A minibinder for a ricin B lectin domain-containing protein

The starting design is a 71-residue minibinder that lies against its target mainly through a long loop and the third strand, which follows it. The target is a ricin B lectin domain-containing protein from Flavobacteriaceae, possibly just one domain of it. Every structure and outcome here is computed, and none has been confirmed by experiment.

Target sequence: MKTTNLIIKAFNDTNYCWEAFPSTKNEEIAMNTYDPENQDQKWTIIDSKITINTKNQGAKVAESYPNNNRLETSNNHPNDVDQVFNFQHVKGQDSNVYFISCNTKNQGLLYVYGNSKNHQGIGLREYNHSDTELYWVIE

Starting design: MKKYRFTKISADGETKKEFDTYEEAYAYAKKVVPPSPDIDFPENENKLPETQVYQYDENGNPVTYSIKRLD

Predicted complex (target, then binder):
């Protein structure tokens, strides 16, 4: 089983992937150009959490902030439902293509999207089966 | 020791079945899980430790299917 060193790439342009920015004001997770040497792009999925050992801020987990329409890195809180993610295979795509979703505390089930126009923003929106911004290549 | 667990969680409770290989778990899921236009289990084993298919029964209650690697 391969649960560590995962790269979460945008389906619409696999040159871009998730990167943690834990030293910024919002500690946001955003997309950046894939760099195989960048520790802040290497995620671990364990117990339904998306975890990372960041270069400068140590261990963090992904957290949904639906009111701010973003994901952030946060300290792990075992009972925080906004830190629990689901992975559902996109029918008709390669086996490594997924929807990533969270049953958020205050806004219900939302899906992680990557902004294909600016290649940077990651946010949360309601499910749409035709929306390829919701598709993630996890490898 | 079995390496994969299929789970169904519904209004009626939880059921589990375990398999030696991903291929066996996938075949069972394909038999048991109602077809969906958008979401299925991946045909081939991938890097994720667990994947889910969410559905709803005829009364609107959630039904969750999962395949989990047990190591």
């Amino acid at each position: 089983m391969k649960t560590t060193n995962l790269i979460i790439k945008a389906f619409n342009d696999t040159n871009y992937c998730w990167e943690a920015f834990p030293s910024t004001k919002n500690e946001e997770i955003a997309m950046n150009t894939y760099d195989p040497e960048n520790q802040d792009q290497k995620w671990t999925i364990i117990d339904s959490k998306i975890t990372i050992n960041t270069k400068n801020q140590g261990a963090k987990v992904a957290e949904s902030y639906p009111n701010n329409n973003r994901l952030e890195t946060s300290n792990n809180h075992p009972n925080d439902v906004d830190q629990v993610f689901n992975f559902q295979h996109v029918k008709g795509q390669d086996s490594n293509v997924y929807f990533i979703s969270c049953n958020t505390k205050n806004q219900g089930l939302l899906y992680v999207y990557g902004n294909s126009k600016n290649h940077q923003g990651i946010g949360l929106r309601e499910y749409n089966h035709s929306d390829t911004e919701l598709y993630w290549v996890i490898e | 020791m079995k390496k994969y667990r299929f789970t169904k969680i519904s209004a009626d409770g939880e059921t589990k079945k375990e398999f030696d290989t991903y291929e066996e778990a996938y075949a069972y899921a394909k038999k048991v899980v109602p077809p969906s236009p958008d979401i299925d289990f991946p045909e081939n084993e991938n890097k994720l430790p667990e994947t889910q298919v969410y559905q709803y029964d005829e009364n609107g209650n959630p039904v969750t299917y999962s395949i989990k690697r047990l190591d």

In the binder's loop, Ser36, Asp38 and Asp40 form hydrogen bonds along the target's His89 to Lys91 stretch, while Ile39 rests against the target's Gln88 and Phe99. Further along, binder Leu48 meets a hydrophobic patch, and Gln52 and Tyr54 of the third strand run beside the target's Asn86 to Gln88. Each candidate makes a mutation in the baseline, the best binder design so far, and is compared with it.

What does K47R, lysine to arginine in the loop, do? Predicted affinity is lower. Lys47 lies against the target's Leu6 and Glu139. Arginine keeps Glu139 and adds backbone hydrogen bonds with target Lys2 and Tyr98, but leaves Leu6, and binder Asp40 loses its backbone pairing with target His89. The charge is unchanged, so the cost may come from a shifted loop.

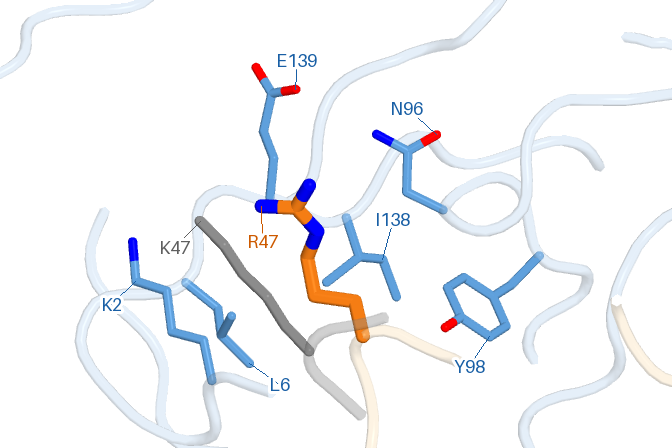
K47R near target Lys2, Leu6, Tyr98 and Glu139, with the old side chain gray, the new one orange and target residues blue. Each close-up shows one of several predicted models, with close polar atoms joined by dashes; the description keeps to bonds found in a majority of the models.

Can the loop take an amide in place of an acid, as in D40N? This mutation is predicted to diminish binding sharply. Asp40 pairs backbones with the target's His89, makes another hydrogen bond to it and lies against target Lys91. With asparagine, the binder cannot be placed reliably. The side chains are nearly the same shape, which suggests that the negative charge beside Lys91 matters.

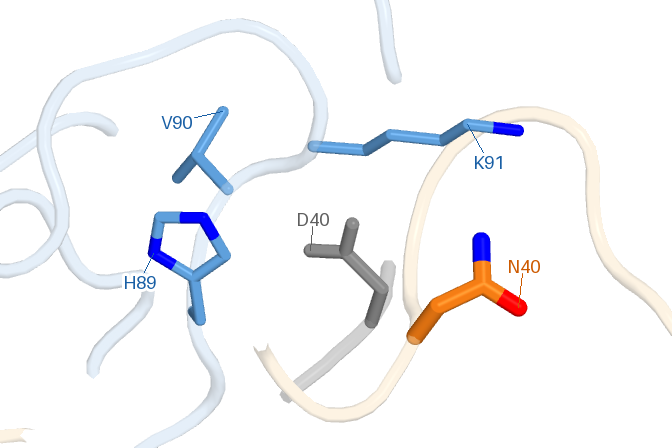
D40N beside the target's His89, Val90 and Lys91.

What if a loop acid keeps its charge and grows by one carbon, as in D38E? The candidate is expected to be a far weaker binder. Asp38 pairs backbones with target Lys91, hydrogen-bonds to target Tyr127 and nestles against that ring and His129. The glutamate version has no dependable pose, perhaps because its carboxylate reaches too far to fit this site.

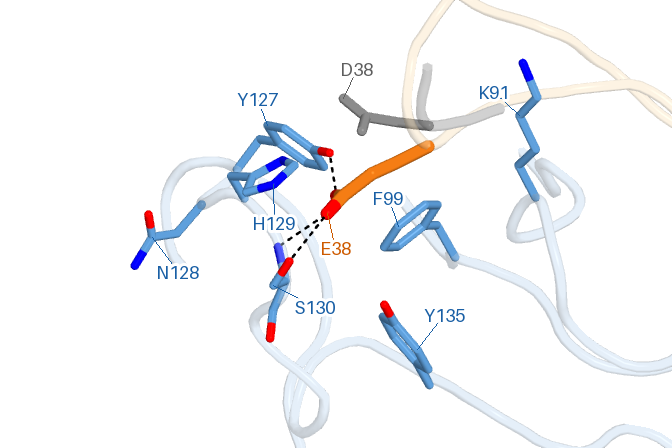
D38E among the target's Lys91, Phe99, Tyr127 and His129.

How does L48Y, an aromatic ring in the loop, fare? It is predicted to weaken binding greatly. Leu48 sits against the target's Phe87, Tyr98 and Ile138, a natural home for a branched hydrocarbon. Tyrosine leaves the binder's position uncertain, and a likely reading is that the patch cannot accommodate its bulk or its hydroxyl.

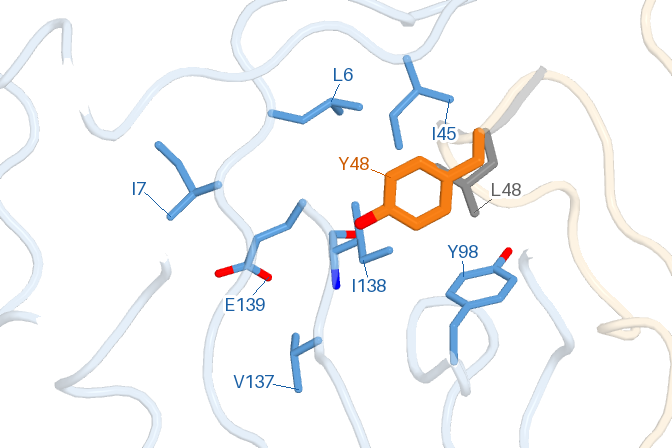
L48Y laid onto the earlier design's pose, near target Leu6, Ile45, Tyr98 and Ile138.

What comes of adding a positive charge to the loop with N44K? Predicted affinity is higher, and this candidate becomes the baseline. Asparagine and lysine both make a backbone hydrogen bond to the target's Ser95, so the contacts do not explain the gain.

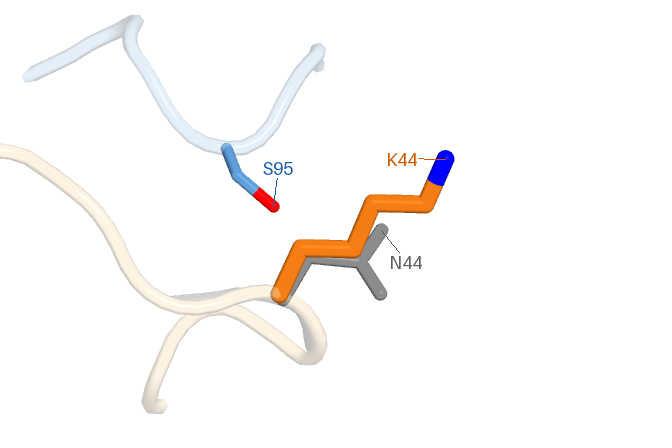
N44K next to the target's Ser95.

Does it matter if a loop proline becomes glycine, in P37G? The mutation is expected to hurt badly. Either residue only grazes the target's Lys91, so direct contact offers no explanation. Proline restricts the backbone while glycine frees it, and Pro37 may hold its neighbors in position for their hydrogen bonds.

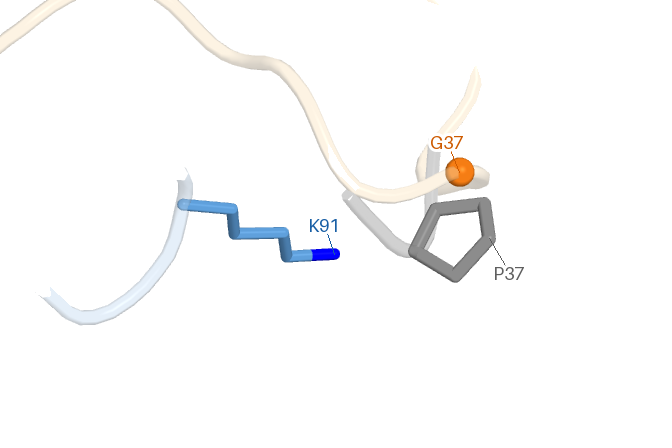
P37G with the target's Lys91 nearby.

What about K16S, in the binder's second strand? Predicted affinity is essentially unchanged, and the baseline keeps its lysine. Neither residue stays in touch with the target, so shortening the side chain and removing its charge has no evident interaction to disturb.

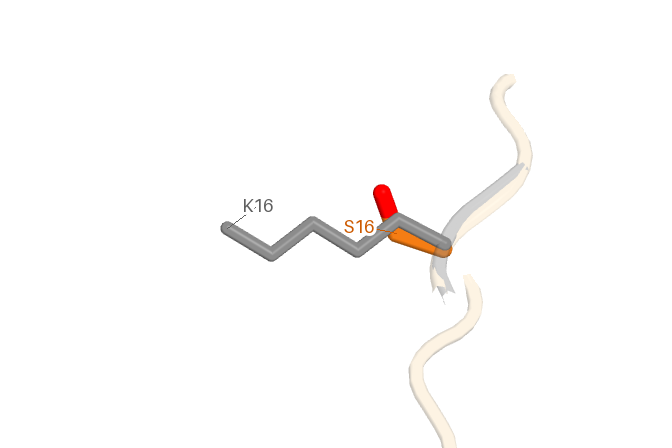
K16S, with no target residue close enough to be drawn.

And if serine goes into the third strand, as Q52S? This is expected neither to help nor to hurt, and Gln52 stays. Glutamine pairs backbones with target Phe87, adds another hydrogen bond to that residue's backbone and leans on target Asn86. Serine keeps only the backbone pairing, which appears to be the part that counts.

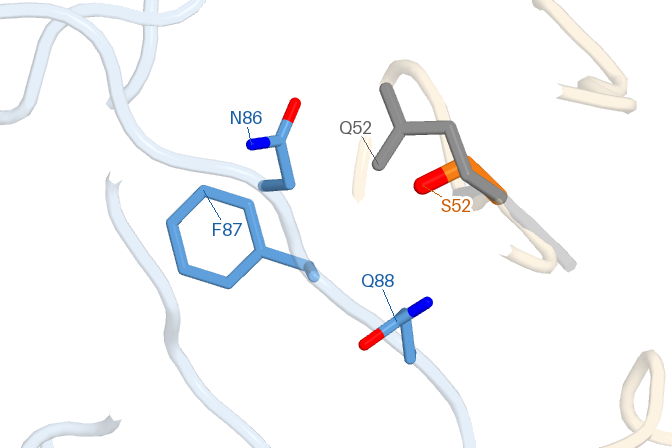
Q52S alongside the target's Asn86, Phe87 and Gln88.

How does the loop respond to phenylalanine in place of proline, in P42F? Predicted affinity is far lower. Pro42 tucks against the target's His89 and Ser95, whereas the candidate finds no trustworthy placement. The large ring may crowd this spot, or the loop may miss proline's stiffness.

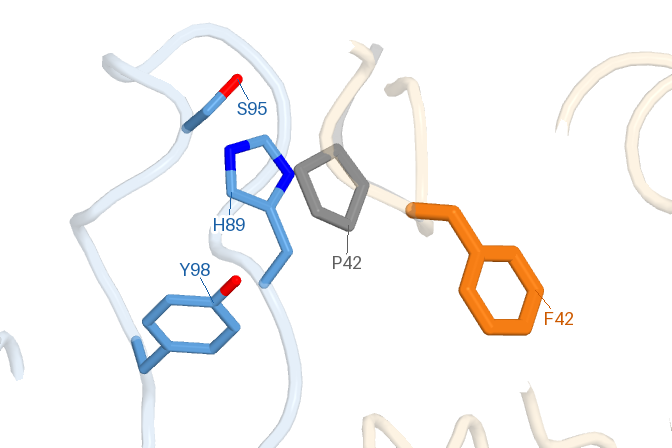
P42F laid onto the earlier design's pose, by target His89, Ser95 and Tyr98.

What happens when E50A trims an acid from the third strand? The mutation is predicted to diminish binding. Glu50 only brushes the target's Ser48 and Phe87, and alanine makes no lasting contact. Elsewhere, binder Gln52 loses its contact with target Asn86, while binder Tyr54 gains a backbone hydrogen bond to target Gln88. The strand may sit differently, though these changes give no clear cause.

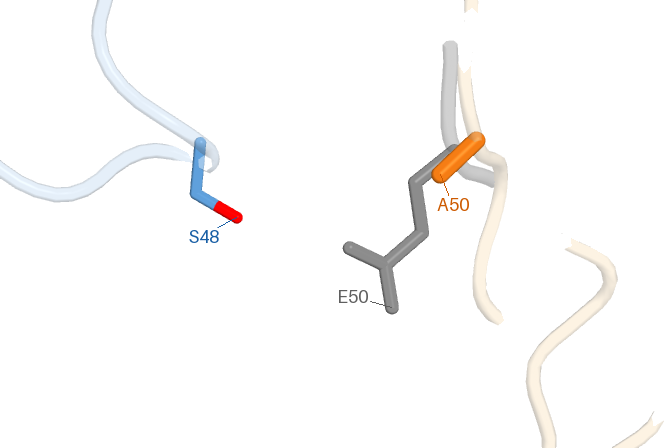
E50A near the target's Ser48.

Suppose a small loop residue becomes a large one, through S36Y: what then? The candidate is expected to be a weaker binder. Tyrosine retains serine's backbone hydrogen bond to target Lys91, but its ring finds no new partner, and binder Gln52 again parts from target Asn86. The added bulk may disturb the fit while offering nothing in return.

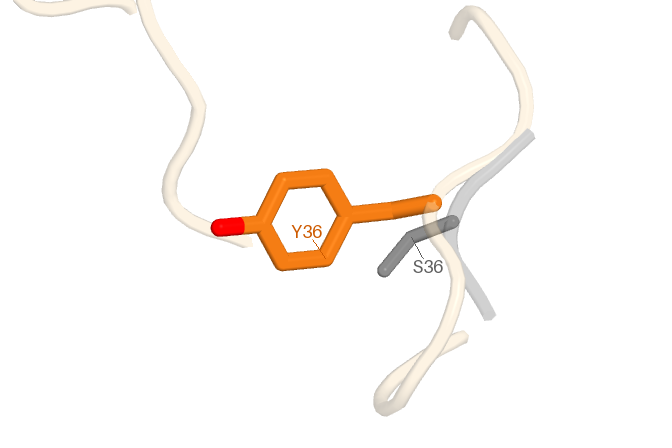
S36Y, with no target residue near enough to appear.

Where does P49G, just before the third strand, lead? It is predicted to weaken binding. Pro49 rests on the target's Thr3 and Ile45, while glycine merely skims target Met1. Binder Asn46 and Lys47 pick up new contacts, but Lys44, Lys47 and Thr51 lose their links to target Ser95, Leu6 and Tyr98, respectively. Proline probably supplies both a nonpolar surface and a defined loop shape.

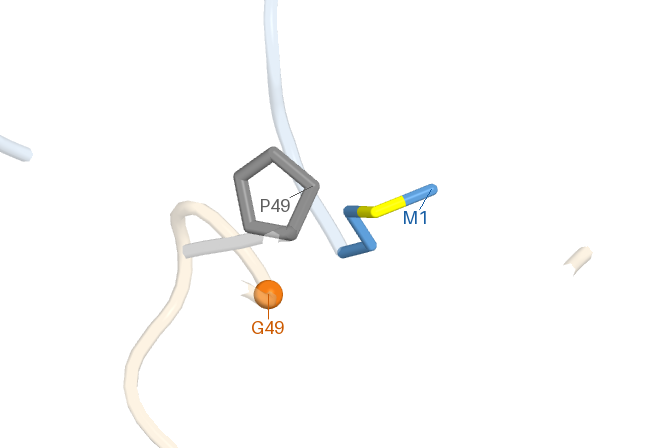
P49G near target Met1, with the old binder laid onto the new pose.

What does a modest polar side chain do in P42N? It is expected to hurt severely. Proline's fit against target His89 and Ser95 gives way to a complex that cannot be modelled with confidence. Since asparagine and phenylalanine fare alike, the loss of proline's compact, rigid ring is a likelier cause than crowding alone.

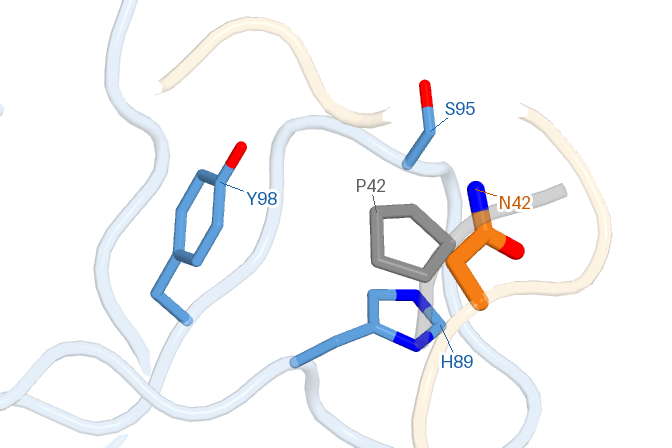
P42N with the target's His89, Ser95 and Tyr98.

How much changes when N46T trades one polar loop residue for another? It is predicted to boost binding greatly, and it joins N44K in the baseline. Going into this comparison, Asn46 touches and hydrogen-bonds to target Tyr98. Threonine keeps a hydrogen bond to Tyr98 and settles against target Ser95, while binder Tyr54 gains a backbone hydrogen bond to target Gln88. Its short, branched side chain may steady the loop while offering both a hydroxyl and a methyl group.

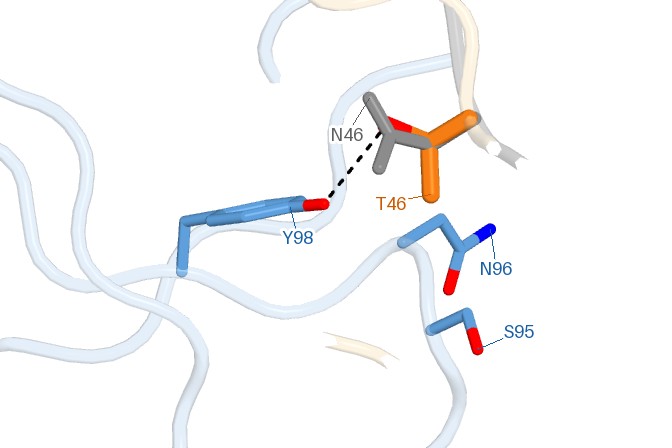
N46T beside the target's Ser95, Asn96 and Tyr98.

What does a ring on the third strand bring, in Q52Y? Predicted affinity is lower. Tyrosine preserves the backbone pairing with target Phe87 and the contact with target Asn86, but exchanges glutamine's extra hydrogen bond to Phe87 for one to target Ser48. Serine gives up that same bond at no apparent cost, so the ring's bulk is the more plausible problem.

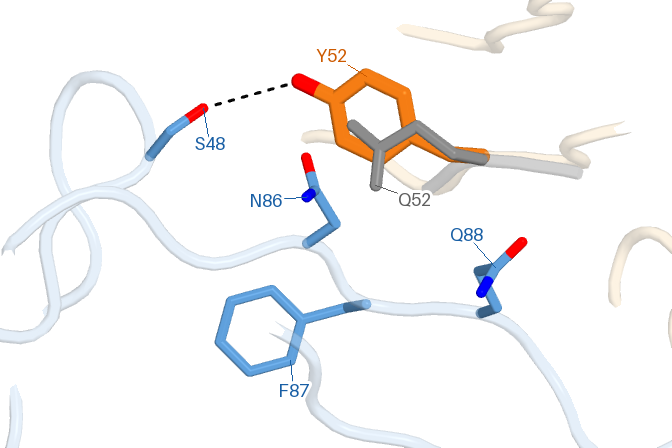
Q52Y among the target's Ser48, Asn86, Phe87 and Gln88.

What if T46L makes the loop's new threonine purely hydrophobic? The mutation is expected to hurt. Threonine's contact with target Ser95 and hydrogen bond to target Tyr98 disappear, and leucine turns to target Met1. Despite some new contacts elsewhere, binder Lys47 leaves the target's Leu6 and Glu139, and binder Thr51 leaves Tyr98. A small hydrogen-bonding residue seems to keep this segment aligned.

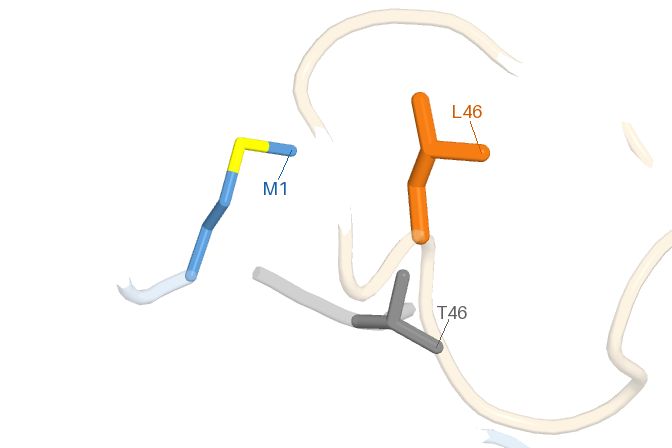
T46L by target Met1, with the old binder laid onto the new pose.

Can histidine stand in for lysine in the loop, as K47H? The candidate is expected to be a weaker binder. In this baseline, Lys47 lies along the target's Leu6 and Glu139 and makes a backbone hydrogen bond to its Thr3. Histidine keeps the first two contacts and adds target Lys2, but loses that bond. Together with arginine's result, this suggests that lysine's slender shape matters as well as any attraction to Glu139.

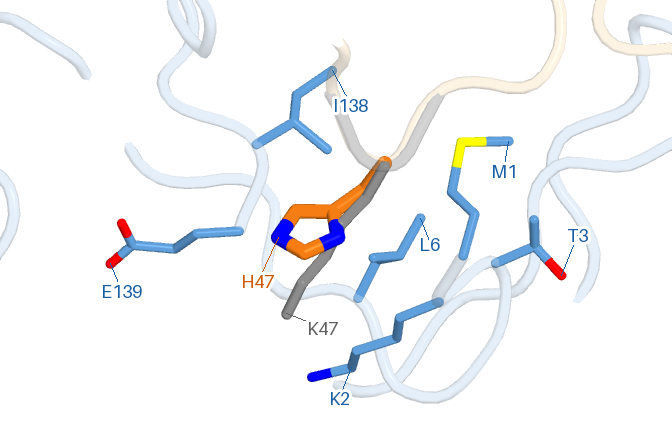
K47H near the target's Lys2, Thr3, Leu6 and Glu139.

How does Y54L, aromatic to aliphatic on the third strand, turn out? It is predicted to strengthen binding, and it is carried forward with N44K and N46T. Tyr54 lies against the target's Asn86, Gln88 and Leu109, with a hydrogen bond to Asn86 and a backbone one to Gln88. Leucine touches the same residues without those bonds. A compact nonpolar group may fit better beside Leu109, and hydrogen bonds can be worth little where water competes for them.

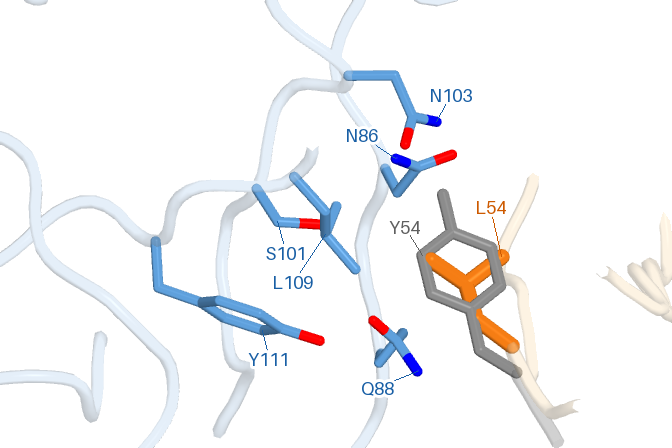
Y54L against the target's Asn86, Gln88 and Leu109.

What follows when D38H replaces a loop acid with an imidazole ring? Predicted affinity is about the same, so Asp38 remains. Histidine keeps the backbone pairing with target Lys91 and the contact with target His129, but gives up target Tyr127, which binder Ile39 now touches. Binder Arg69 also leaves target Met1. Negative charge therefore seems dispensable here, and glutamate's trouble more likely lies in its reach or flexibility.

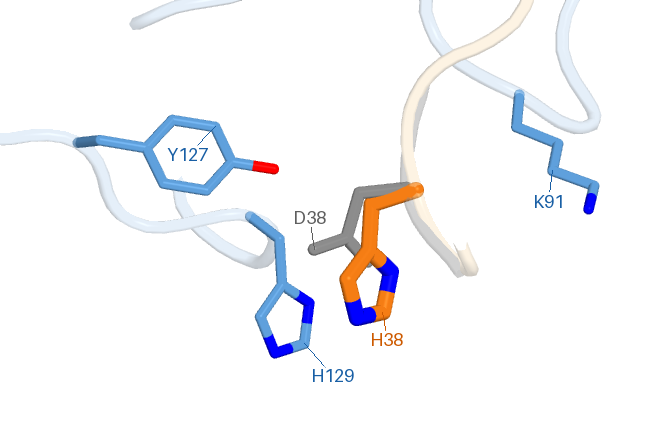
D38H with the target's Lys91, Tyr127 and His129.

The best design overall carries N44K, N46T and Y54L. Its predicted affinity is far higher than that of the starting design, and its interface is modelled with confidence.

Final design: MKKYRFTKISADGETKKEFDTYEEAYAYAKKVVPPSPDIDFPEKETKLPETQVLQYDENGNPVTYSIKRLD

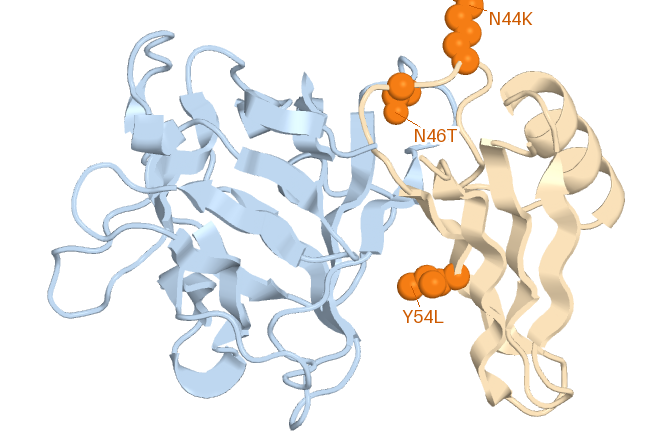
The whole final complex, with the target pale blue, the binder pale orange and the side chains that differ from the start as orange spheres.

What, then, does this target want from a binder? The predictions favor a well-shaped loop and an adjoining strand, with the backbones of binder positions 38, 40 and 52 paired to the target's Lys91, His89 and Phe87. Position 40 does better with aspartate than with its amide, position 38 accepts aspartate or histidine, and position 52 accepts glutamine or serine. Prolines at binder positions 37, 42 and 49 are worth keeping, even where they hardly meet the target.

For side-chain contact, the predictions favor leucine at binder position 48, against the target's Phe87, Tyr98 and Ile138, and at 54, by target Leu109. They prefer a small, polar threonine at 46, bonded to target Tyr98, and lysine at both 44 and 47, although the reason at 44 is unclear. They disfavor tyrosine at binder positions 36, 48 and 52, glutamate at 38, leucine at 46, arginine or histidine at 47, and alanine at 50. On this surface, a close fit appears to do more for predicted affinity than a larger side chain or an extra hydrogen bond.